The target was protein TusB from Buchnera aphidicola subsp. Baizongia pistaciae.

Target sequence: MLHILMRSPFETNMVLLMNMLESVDDILMLQNSVVLALKNNVFLNKILSYSVSMYALKQDLCARGILDNISPNVNVIGYNRFVDLTVKHKQQMSW

Starting antibody Fv: VH: QVQLVQSGAEVKKPGASVKVSCKASGYSFTESSIHWVRQAPGQGLEWMGRIILFEGITKYAPRLQDRVTMTRDTSTSTVYMELSSLRSEDTAVYYCARHLNINGRKYYYWGQGTTVTVSS VL: DVVMTQSPLSLPVTLGQPASISCKSSQSFQYGNGYTYVNWFQQRPGQSPRRLIYEGRPDGSGVPDRFSGSGSGTDFTLKISRVEAEDVGVYYCMQLVQSPYTFGQGTRLEIK

Modelled complex:
């Protein structure tokens, strides 16, 4: 399943998200959710322990001035990879 | 380098318990999970369960859930798997496997295995 | 539980020839764009298993490009384009889509 996040972690049911994660799931962070990708973010460390792949859109990181502070464990992607992820997964959920 | 070192071989009688340790090194301990997989002699692989190391949250295979317990000690970077009420069919090599995300890529690292023999 | 069924269970192969191992799941797993949900593991004699194929591609941990994985839905395939002596061992498919995670029975690859 692809989990698409758009809102701040504080506006999202992060507990429910983590309870739904399976190892094959991908997390795609767009808009305000990209702050989840910051180094030392508490929610990021919890999600990383599930060993799911995490992706943040570069354009949204740049727009918020945080690109240089992103965890190395998050994949920074452009629009081509964003489209690839949406084609990869038949099931998608927005948060 | 990521490394997993397991405790030594054990011989047990039926009805006893065994506790296998798995010491992880070479990456942030709590940013990963540990899976336990066993292999009976001449048989395939059986997933036993896993522990999410950040908070110690476990999930067990339903066949084993009444007999298996997984714990971790973050101060020693060590995970434990305890199997109770041992039977002869529990004779197997027990592997810990570390599932983690490094630089955006998923990795599986395996311990060397621990042989547990259950015999009268 | 998702049942993973491998065939063949024993695979004798001549050095330098291709090999193919099938894995079927009891539930459909659909990926688009050439991705697969099924991982493949190799266990050489006397060794721990290692991951060979991740999402249809050779694992970046020194796995030769002669190994490839494919498949979607219920049918998955591991291919070895040219079998070498170090390829002797047992190969397992594994699904990680739904807990409990499950392996195929294993396929023993041997050199004739």
């Amino acid at each position: 399943m692809l989990h698409i996040l758009m809102r701040s972690p504080f506006e999202t049911n992060m507990v429910l998200l983590m309870n739904m994660l399976e190892s094959v799931d991908d997390i795609l962070m767009l808009q305000n959710s990209v702050v989840l990708a910051l180094k030392n973010n508490v929610f990021l460390n919890k999600i990383l322990s599930y060993s799911v792949s995490m992706y943040a859109l570069k354009q949204d990181l740049c727009a918020r001035g945080i690109l240089d502070n992103i965890s190395p464990n998050v994949n920074v992607i452009g629009y081509n990879r964003f489209v690839d992820l949406t084609v990869k997964h038949k099931q998608q959920m927005s948060w | 380098q990521v490394q997993l070192v397991q405790s030594g071989a054990e011989v047990k009688k039926p009805g006893a318990s065994v506790k296998v340790s798995c010491k992880a090194s070479g990456y942030s301990f709590t940013e990963s999970s540990i899976h336990w997989v066993r292999q009976a002699p001449g048989q395939g692989l059986e997933w036993m369960g896993r522990i999410i190391l950040f908070e110690g949250i476990t999930k067990y295979a339903p066949r084993l859930q009444d007999r298996v317990t997984m714990t971790r000690d973050t101060s020693t970077s060590t995970v434990y798997m305890e199997l109770s009420s041992l039977r002869s069919e529990d004779t197997a090599v027990y592997y810990c496997a570390r599932h983690l995300n490094i630089n955006g890529r998923k990795y599986y690292y395996w311990g060397q295995g621990t042989t547990v023999t259950v015999s009268s | 539980d998702v049942v993973m069924t491998q065939s063949p269970l024993s695979l004798p192969v001549t050095l330098g020839q291709p090999a193919s191992i099938s894995c079927k799941s009891s539930q459909s797993f659909q990926y688009g764009n050439g991705y697969t949900y099924v991982n493949w593991f190799q266990q050489r004699p006397g060794q721990s298993p290692r991951r060979l194929i991740y999402e249809g591609r050779p694992d970046g941990s020194g796995v030769p490009d002669r190994f490839s994985g494919s498949g979607s839905g219920t049918d998955f395939t591991l291919k070895i384009s040219r079998v070498e002596a170090e390829d002797v061992g047992v190969y397992y498919c594994m699904q990680l889509v739904q807990s409990p995670y499950t392996f195929g029975q294993g396929t023993r690859l041997e050199i004739k």

Nothing here was measured: every structure and every effect on binding is a computed prediction.

The first mutant was H:E31->L + L:T36->Y (H: and L: mark the heavy and light chains, each numbered sequentially; target residues have no prefix). H:E31, in CDR-H1, only grazed N45, L48, S49 and N73, while L:T36, in CDR-L1, had no lasting target contact. Predicted recognition improved slightly, and this mutant became the parent sequence. H:L31 packed against N45, L:Y36 made no stable contact, and H:S33 gained a backbone hydrogen bond with S49. Leucine may fit this helix surface better than a charged side chain, but neither substitution was tried alone.

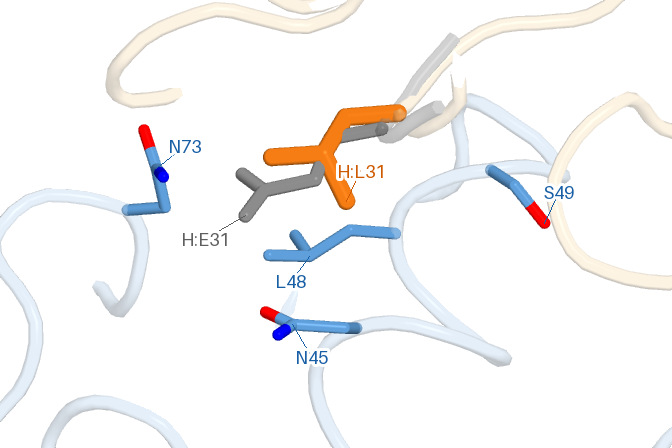
H:E31->L, with the old side chain in gray, the new one in orange, and target residues N45, L48, S49 and N73 in blue. Only one of the repeated predictions is pictured each time, with dashes for its possible hydrogen bonds; the text follows the consensus of the predictions, so the two can differ.

H:H99->L replaced a CDR-H3 histidine whose backbone hydrogen-bonded to S51. It seemed to leave predicted affinity where it was, so the parent sequence stood. Leucine kept that bond and rested against S51, although the bond between H:S33 and S49 was lost. A contact made through the backbone can often survive a change of side chain.

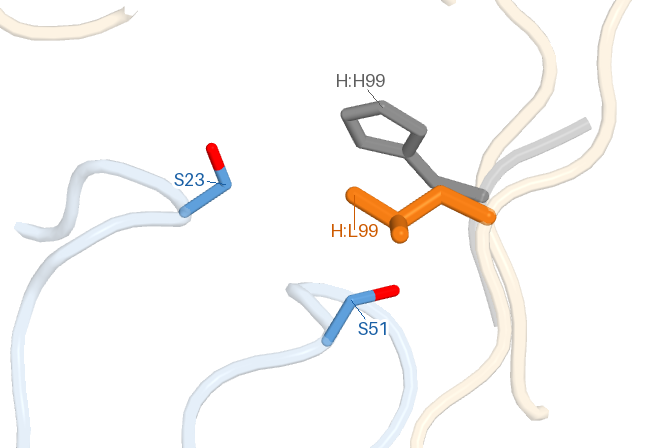
H:H99->L beside target residues S23 and S51.

In CDR-L1, L:Y31->L changed a tyrosine that brushed K88. The computed outcome for binding was no change, and the substitution was dropped. Leucine packed against K88, whose long aliphatic stem can accept a nonpolar neighbor. Any benefit may have been offset by H:S33 again losing its bond to S49.

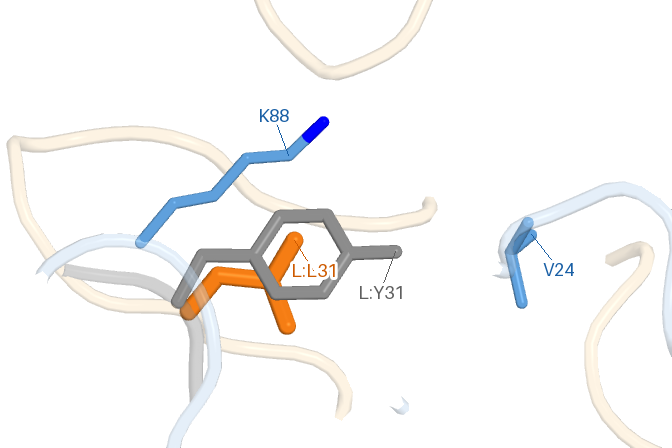
L:Y31->L with target residues V24 and K88.

The next mutant combined H:L31->Q + L:N33->E + L:L96->E. H:L31 had packed against N45, L:N33 had hydrogen-bonded to D84 and touched V87, and L:L96, in CDR-L3, had rested on S23. Predicted binding suffered, and the parent sequence was retained. H:Q31 hydrogen-bonded to N45 and N73, but both glutamates made only glancing contacts. Placing negative charges near the acidic D84 and E22 was a plausible cost.

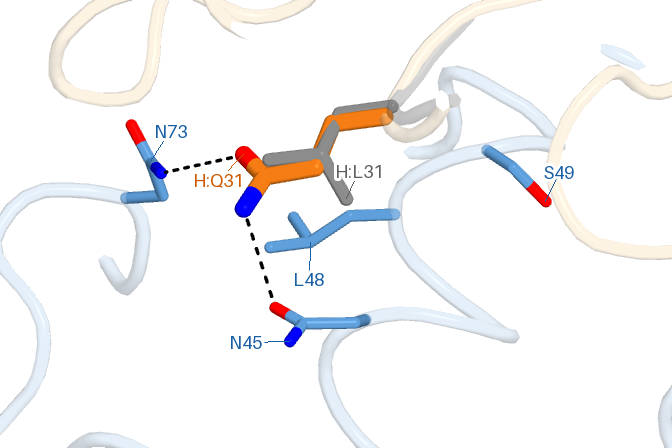
H:L31->Q among target residues N45, L48, S49 and N73.

L:S99->N altered a CDR-L3 serine that scarcely reached E22. Against the parent sequence, modelled binding was equivalent, and serine stayed. Asparagine found no regular partner on the target, suggesting that this polar exchange had little to gain or lose.

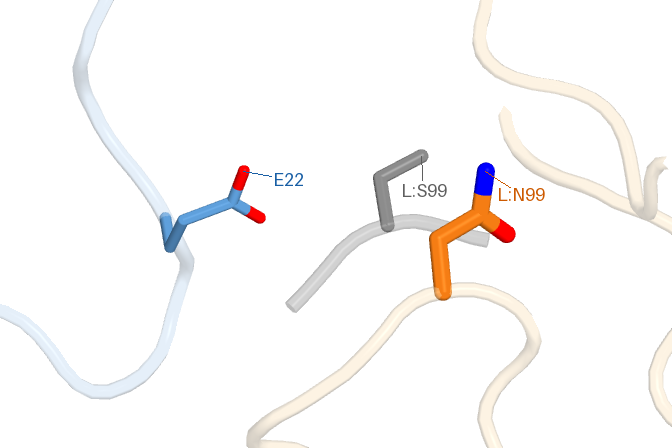
L:S99->N near target residue E22.

H:I52->F enlarged a CDR-H2 residue that lay against S49 and Y50. The modelled interface was likely as good as that of the parent sequence, which was kept. Phenylalanine packed against Y50 but no longer S49. H:R50 gained hydrogen bonds to S23 and the Y50 backbone, while H:K59 lost a salt bridge to E22, so gains and losses may have cancelled.

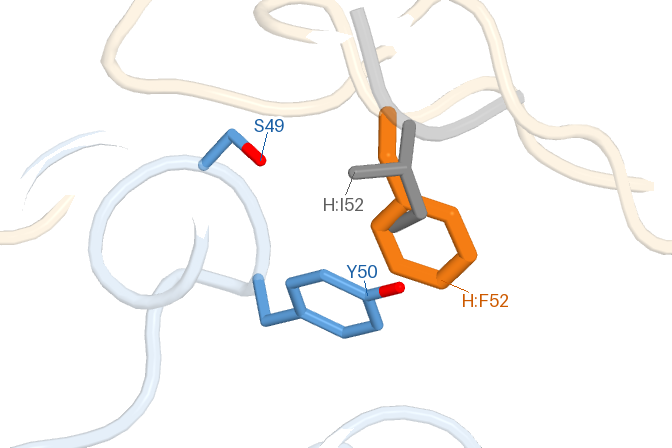
H:I52->F with target residues S49 and Y50.

H:E55->Q + L:G32->S changed a CDR-H2 glutamate salt-bridged to K46 and a CDR-L1 glycine that shared a backbone hydrogen bond with K88. In this mutant, predicted recognition equalled that of the parent sequence, and neither substitution was kept. H:Q55 still lay against K46 without the charge pairing, while L:S32 lost steady contact. New contacts from L:Q30 and L:Y31 around H89 and K90 perhaps compensated.

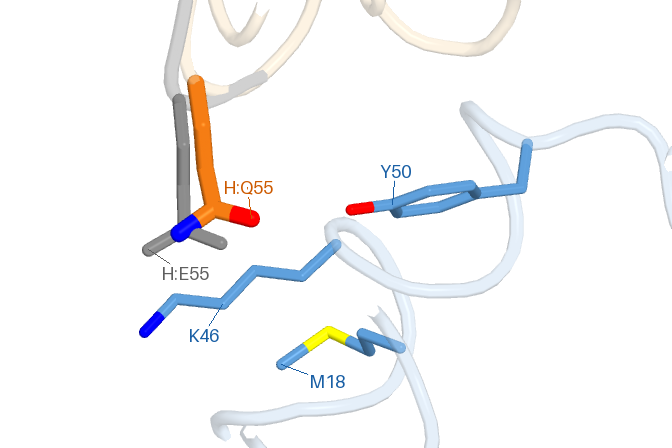
H:E55->Q beside target residues M18, K46 and Y50.

H:E55->Q + L:L96->I removed the same charge next to K46 and reshaped the leucine resting on S23. Expected affinity appeared to stay level, so the parent sequence remained. Glutamine again packed against K46, and isoleucine touched V24 instead of S23. Both pairings suggested that the K46 salt bridge was dispensable, although H:E55->Q was never isolated.

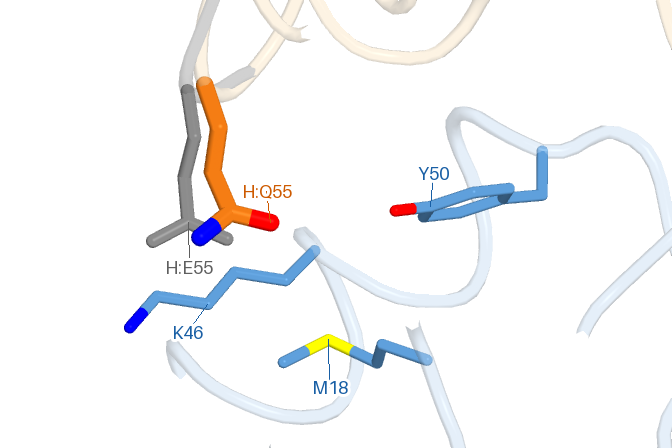
H:E55->Q in this pairing, with target residues M18, K46 and Y50.

The heavy chain then received H:I52->Y + H:F54->W + H:K106->T. H:I52 had contacted S49 and Y50, H:F54 had covered N45 and K46, and H:K106, in CDR-H3, had hydrogen-bonded to the S23 backbone. The predicted result was unchanged binding, and none was carried forward. Tyrosine, like phenylalanine before it, packed only against Y50, while tryptophan preserved the contacts with N45 and K46. Threonine, probably too short to reach S23, merely skimmed S51 and S53. New hydrogen bonds from H:R50 and H:K59 may have balanced the losses.

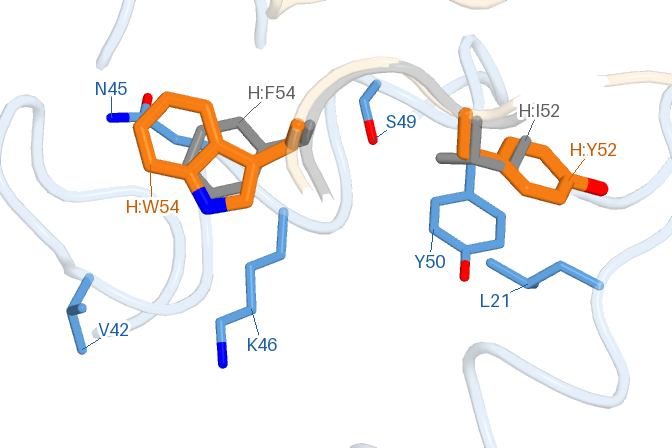
H:I52->Y + H:F54->W with target residues N45, K46, S49 and Y50.

H:E55->W put a large aromatic ring in place of the glutamate paired with K46. Computed binding suffered, and the mutant was set aside. Tryptophan packed against M18, K46 and Y50, but backbone bonds to S49 rearranged, and H:N101 and H:K106 lost their hydrogen bonds to V52 and S23. Since glutamine had been tolerated, bulk that shifted the antibody seemed a likelier cause than the missing charge.

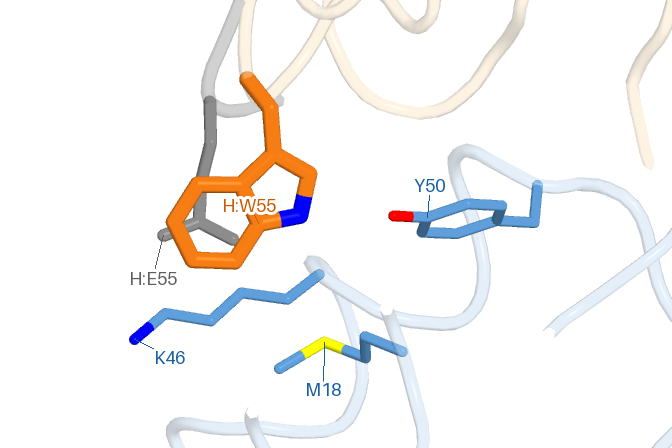
H:E55->W among target residues M18, K46 and Y50.

H:L31->Q + L:L96->E replaced the leucines lying against N45 and S23. Compared with the parent sequence, predicted binding was weaker, and both leucines stayed. Glutamine touched and hydrogen-bonded to N45, whereas glutamate hardly reached S23 and V24. A decline therefore did not require L:N33->E. Lost packing and an acid near E22 made L:L96->E the likelier culprit, though the pair was not separated.

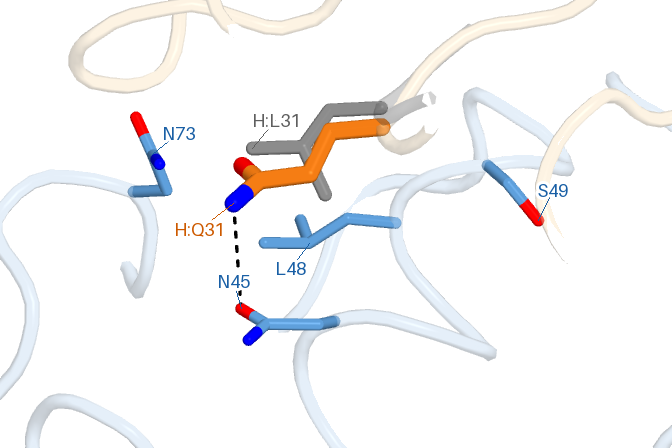
H:L31->Q in the double mutant, with target residues N45, L48, S49 and N73.

H:I52->V trimmed one carbon from the side chain facing S49 and Y50. The modelled interface was likely better, and this mutant became the parent sequence. Valine kept both contacts and L:Y101 gained packing against S23, although L:G32 lost its bond to K88. Aromatic residues here had brought no gain; a smaller one may have let the loop settle more comfortably against the helix.

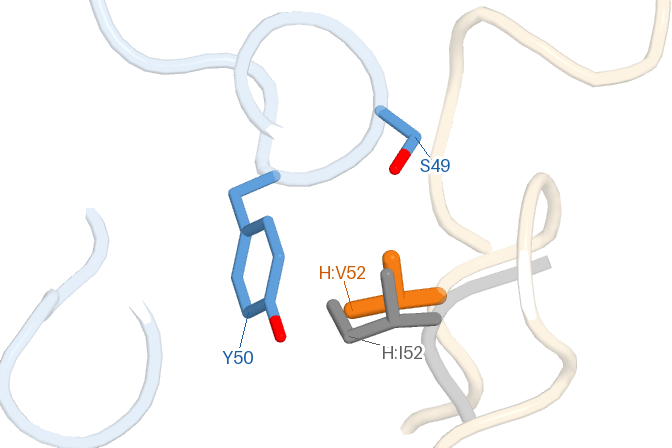
H:I52->V beside target residues S49 and Y50.

H:N103->L changed a CDR-H3 asparagine in fleeting contact with P72, N73 and N75. In this mutant, computed recognition matched that of the parent sequence, which stood. Leucine likewise only grazed P72 and N75, so the position was probably too peripheral for its polarity to matter much.

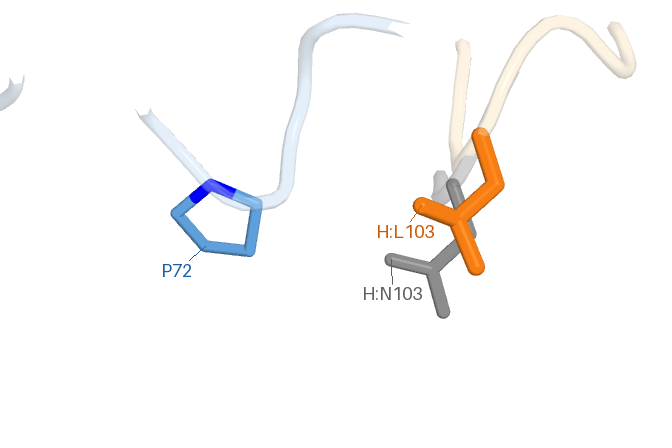
H:N103->L near target residue P72.

L:Q98->R introduced a positive charge at a CDR-L3 position that lightly touched E22. Predicted affinity seemed to stay where it was, and glutamine was retained. Arginine formed no persistent target contact. A nearby opposite charge was apparently not enough to produce a salt bridge.

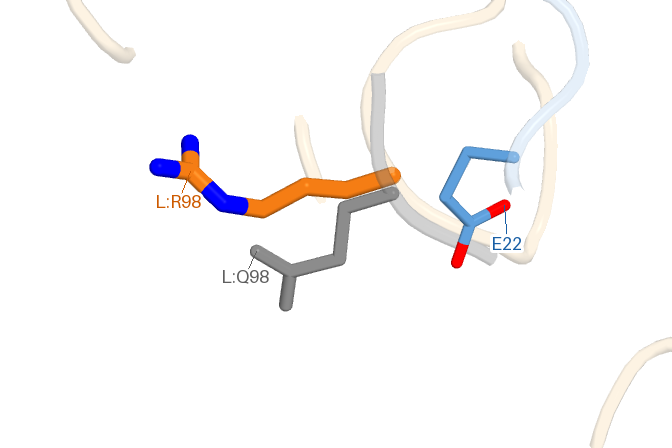
L:Q98->R with target residue E22.

Back in CDR-H2, H:F54->V removed the ring lying over N45 and K46. The modelled outcome was no change in binding, and the parent sequence was kept. Valine touched both residues and also S49, suggesting that this patch accepted nonpolar side chains of quite different sizes.

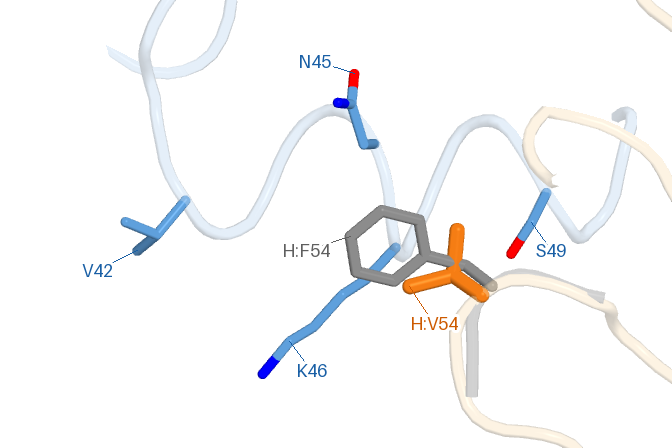
H:F54->V among target residues V42, N45, K46 and S49.

H:V52->A cut the side chain against S49 and Y50 down to a methyl group. Predicted binding improved, and alanine entered the parent sequence. It retained both contacts, and H:R50 now packed against Y50 as well. The smaller residue may have made room for the target's tyrosine to meet that arginine.

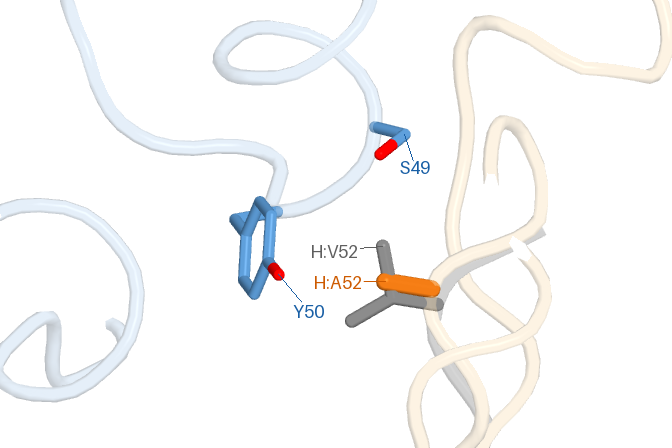
H:V52->A beside target residues S49 and Y50.

H:I57->A + H:N103->L + L:Y31->Q altered residues with only marginal contacts: H:I57, in CDR-H2, with Y50, H:N103 with P72 and N73, and L:Y31 with K88 and K90. Against the parent sequence, predicted binding was stronger, and all three were kept. The new side chains remained just as loosely engaged, although L:L96 gained a backbone hydrogen bond with S23. Their own contacts did not explain the gain, and no single substitution could be credited; H:N103->L alone had been neutral in an earlier parent sequence.

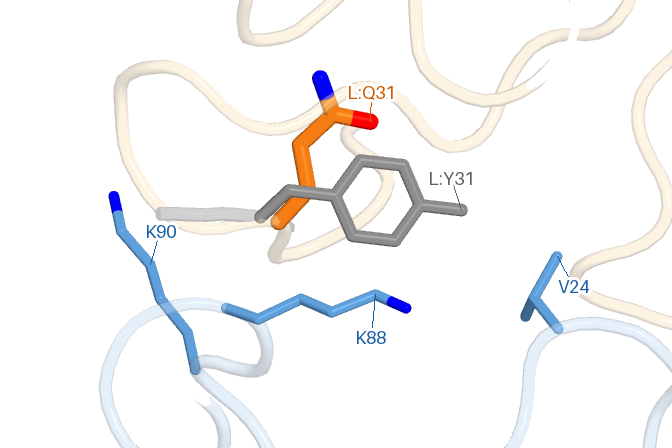
L:Y31->Q with target residues V24, K88 and K90.

That mutant was the best overall and was predicted to bind far better than the starting antibody. It carried H:E31->L + H:I52->A + H:I57->A + H:N103->L + L:Y31->Q + L:T36->Y.

Final sequence: VH: QVQLVQSGAEVKKPGASVKVSCKASGYSFTLSSIHWVRQAPGQGLEWMGRIALFEGATKYAPRLQDRVTMTRDTSTSTVYMELSSLRSEDTAVYYCARHLNILGRKYYYWGQGTTVTVSS VL: DVVMTQSPLSLPVTLGQPASISCKSSQSFQQGNGYYYVNWFQQRPGQSPRRLIYEGRPDGSGVPDRFSGSGSGTDFTLKISRVEAEDVGVYYCMQLVQSPYTFGQGTRLEIK

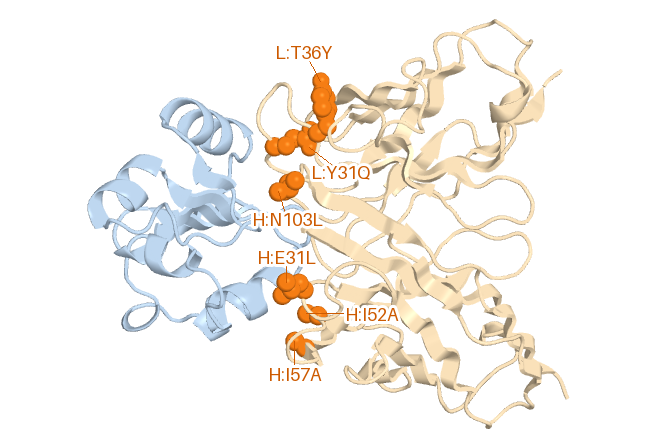
The final complex, with TusB in pale blue, the antibody in pale orange, and side chains that differ from the start as orange spheres.

Along the target helix from N45 to Y50, the predictions favored compact nonpolar packing. The clearest preference was for a small residue at H:52, with alanine ahead of valine, and valine ahead of isoleucine or an aromatic ring. Leucine suited H:31, H:54 accepted either phenylalanine or valine, and H:55 took glutamate or glutamine beside K46. Hydrogen bonds from H:S33, H:H99, H:N101 and H:G104, many through the backbone, held the stretch from S49 to S53.

Around E22 to V24, the best model used nonpolar L:L96 and L:V97, hydrogen bonds from L:Y101 and H:K106, and the positive charge of H:K59. At K88 and H89, it used the rings of L:Y35 and L:Y37 and the negative charge of L:E55. The predictions argued against tryptophan at H:55 and against pairing glutamine at H:31 with glutamate at L:96. They favored side chains that fitted within the existing contacts over larger ones that simply touched more of the target.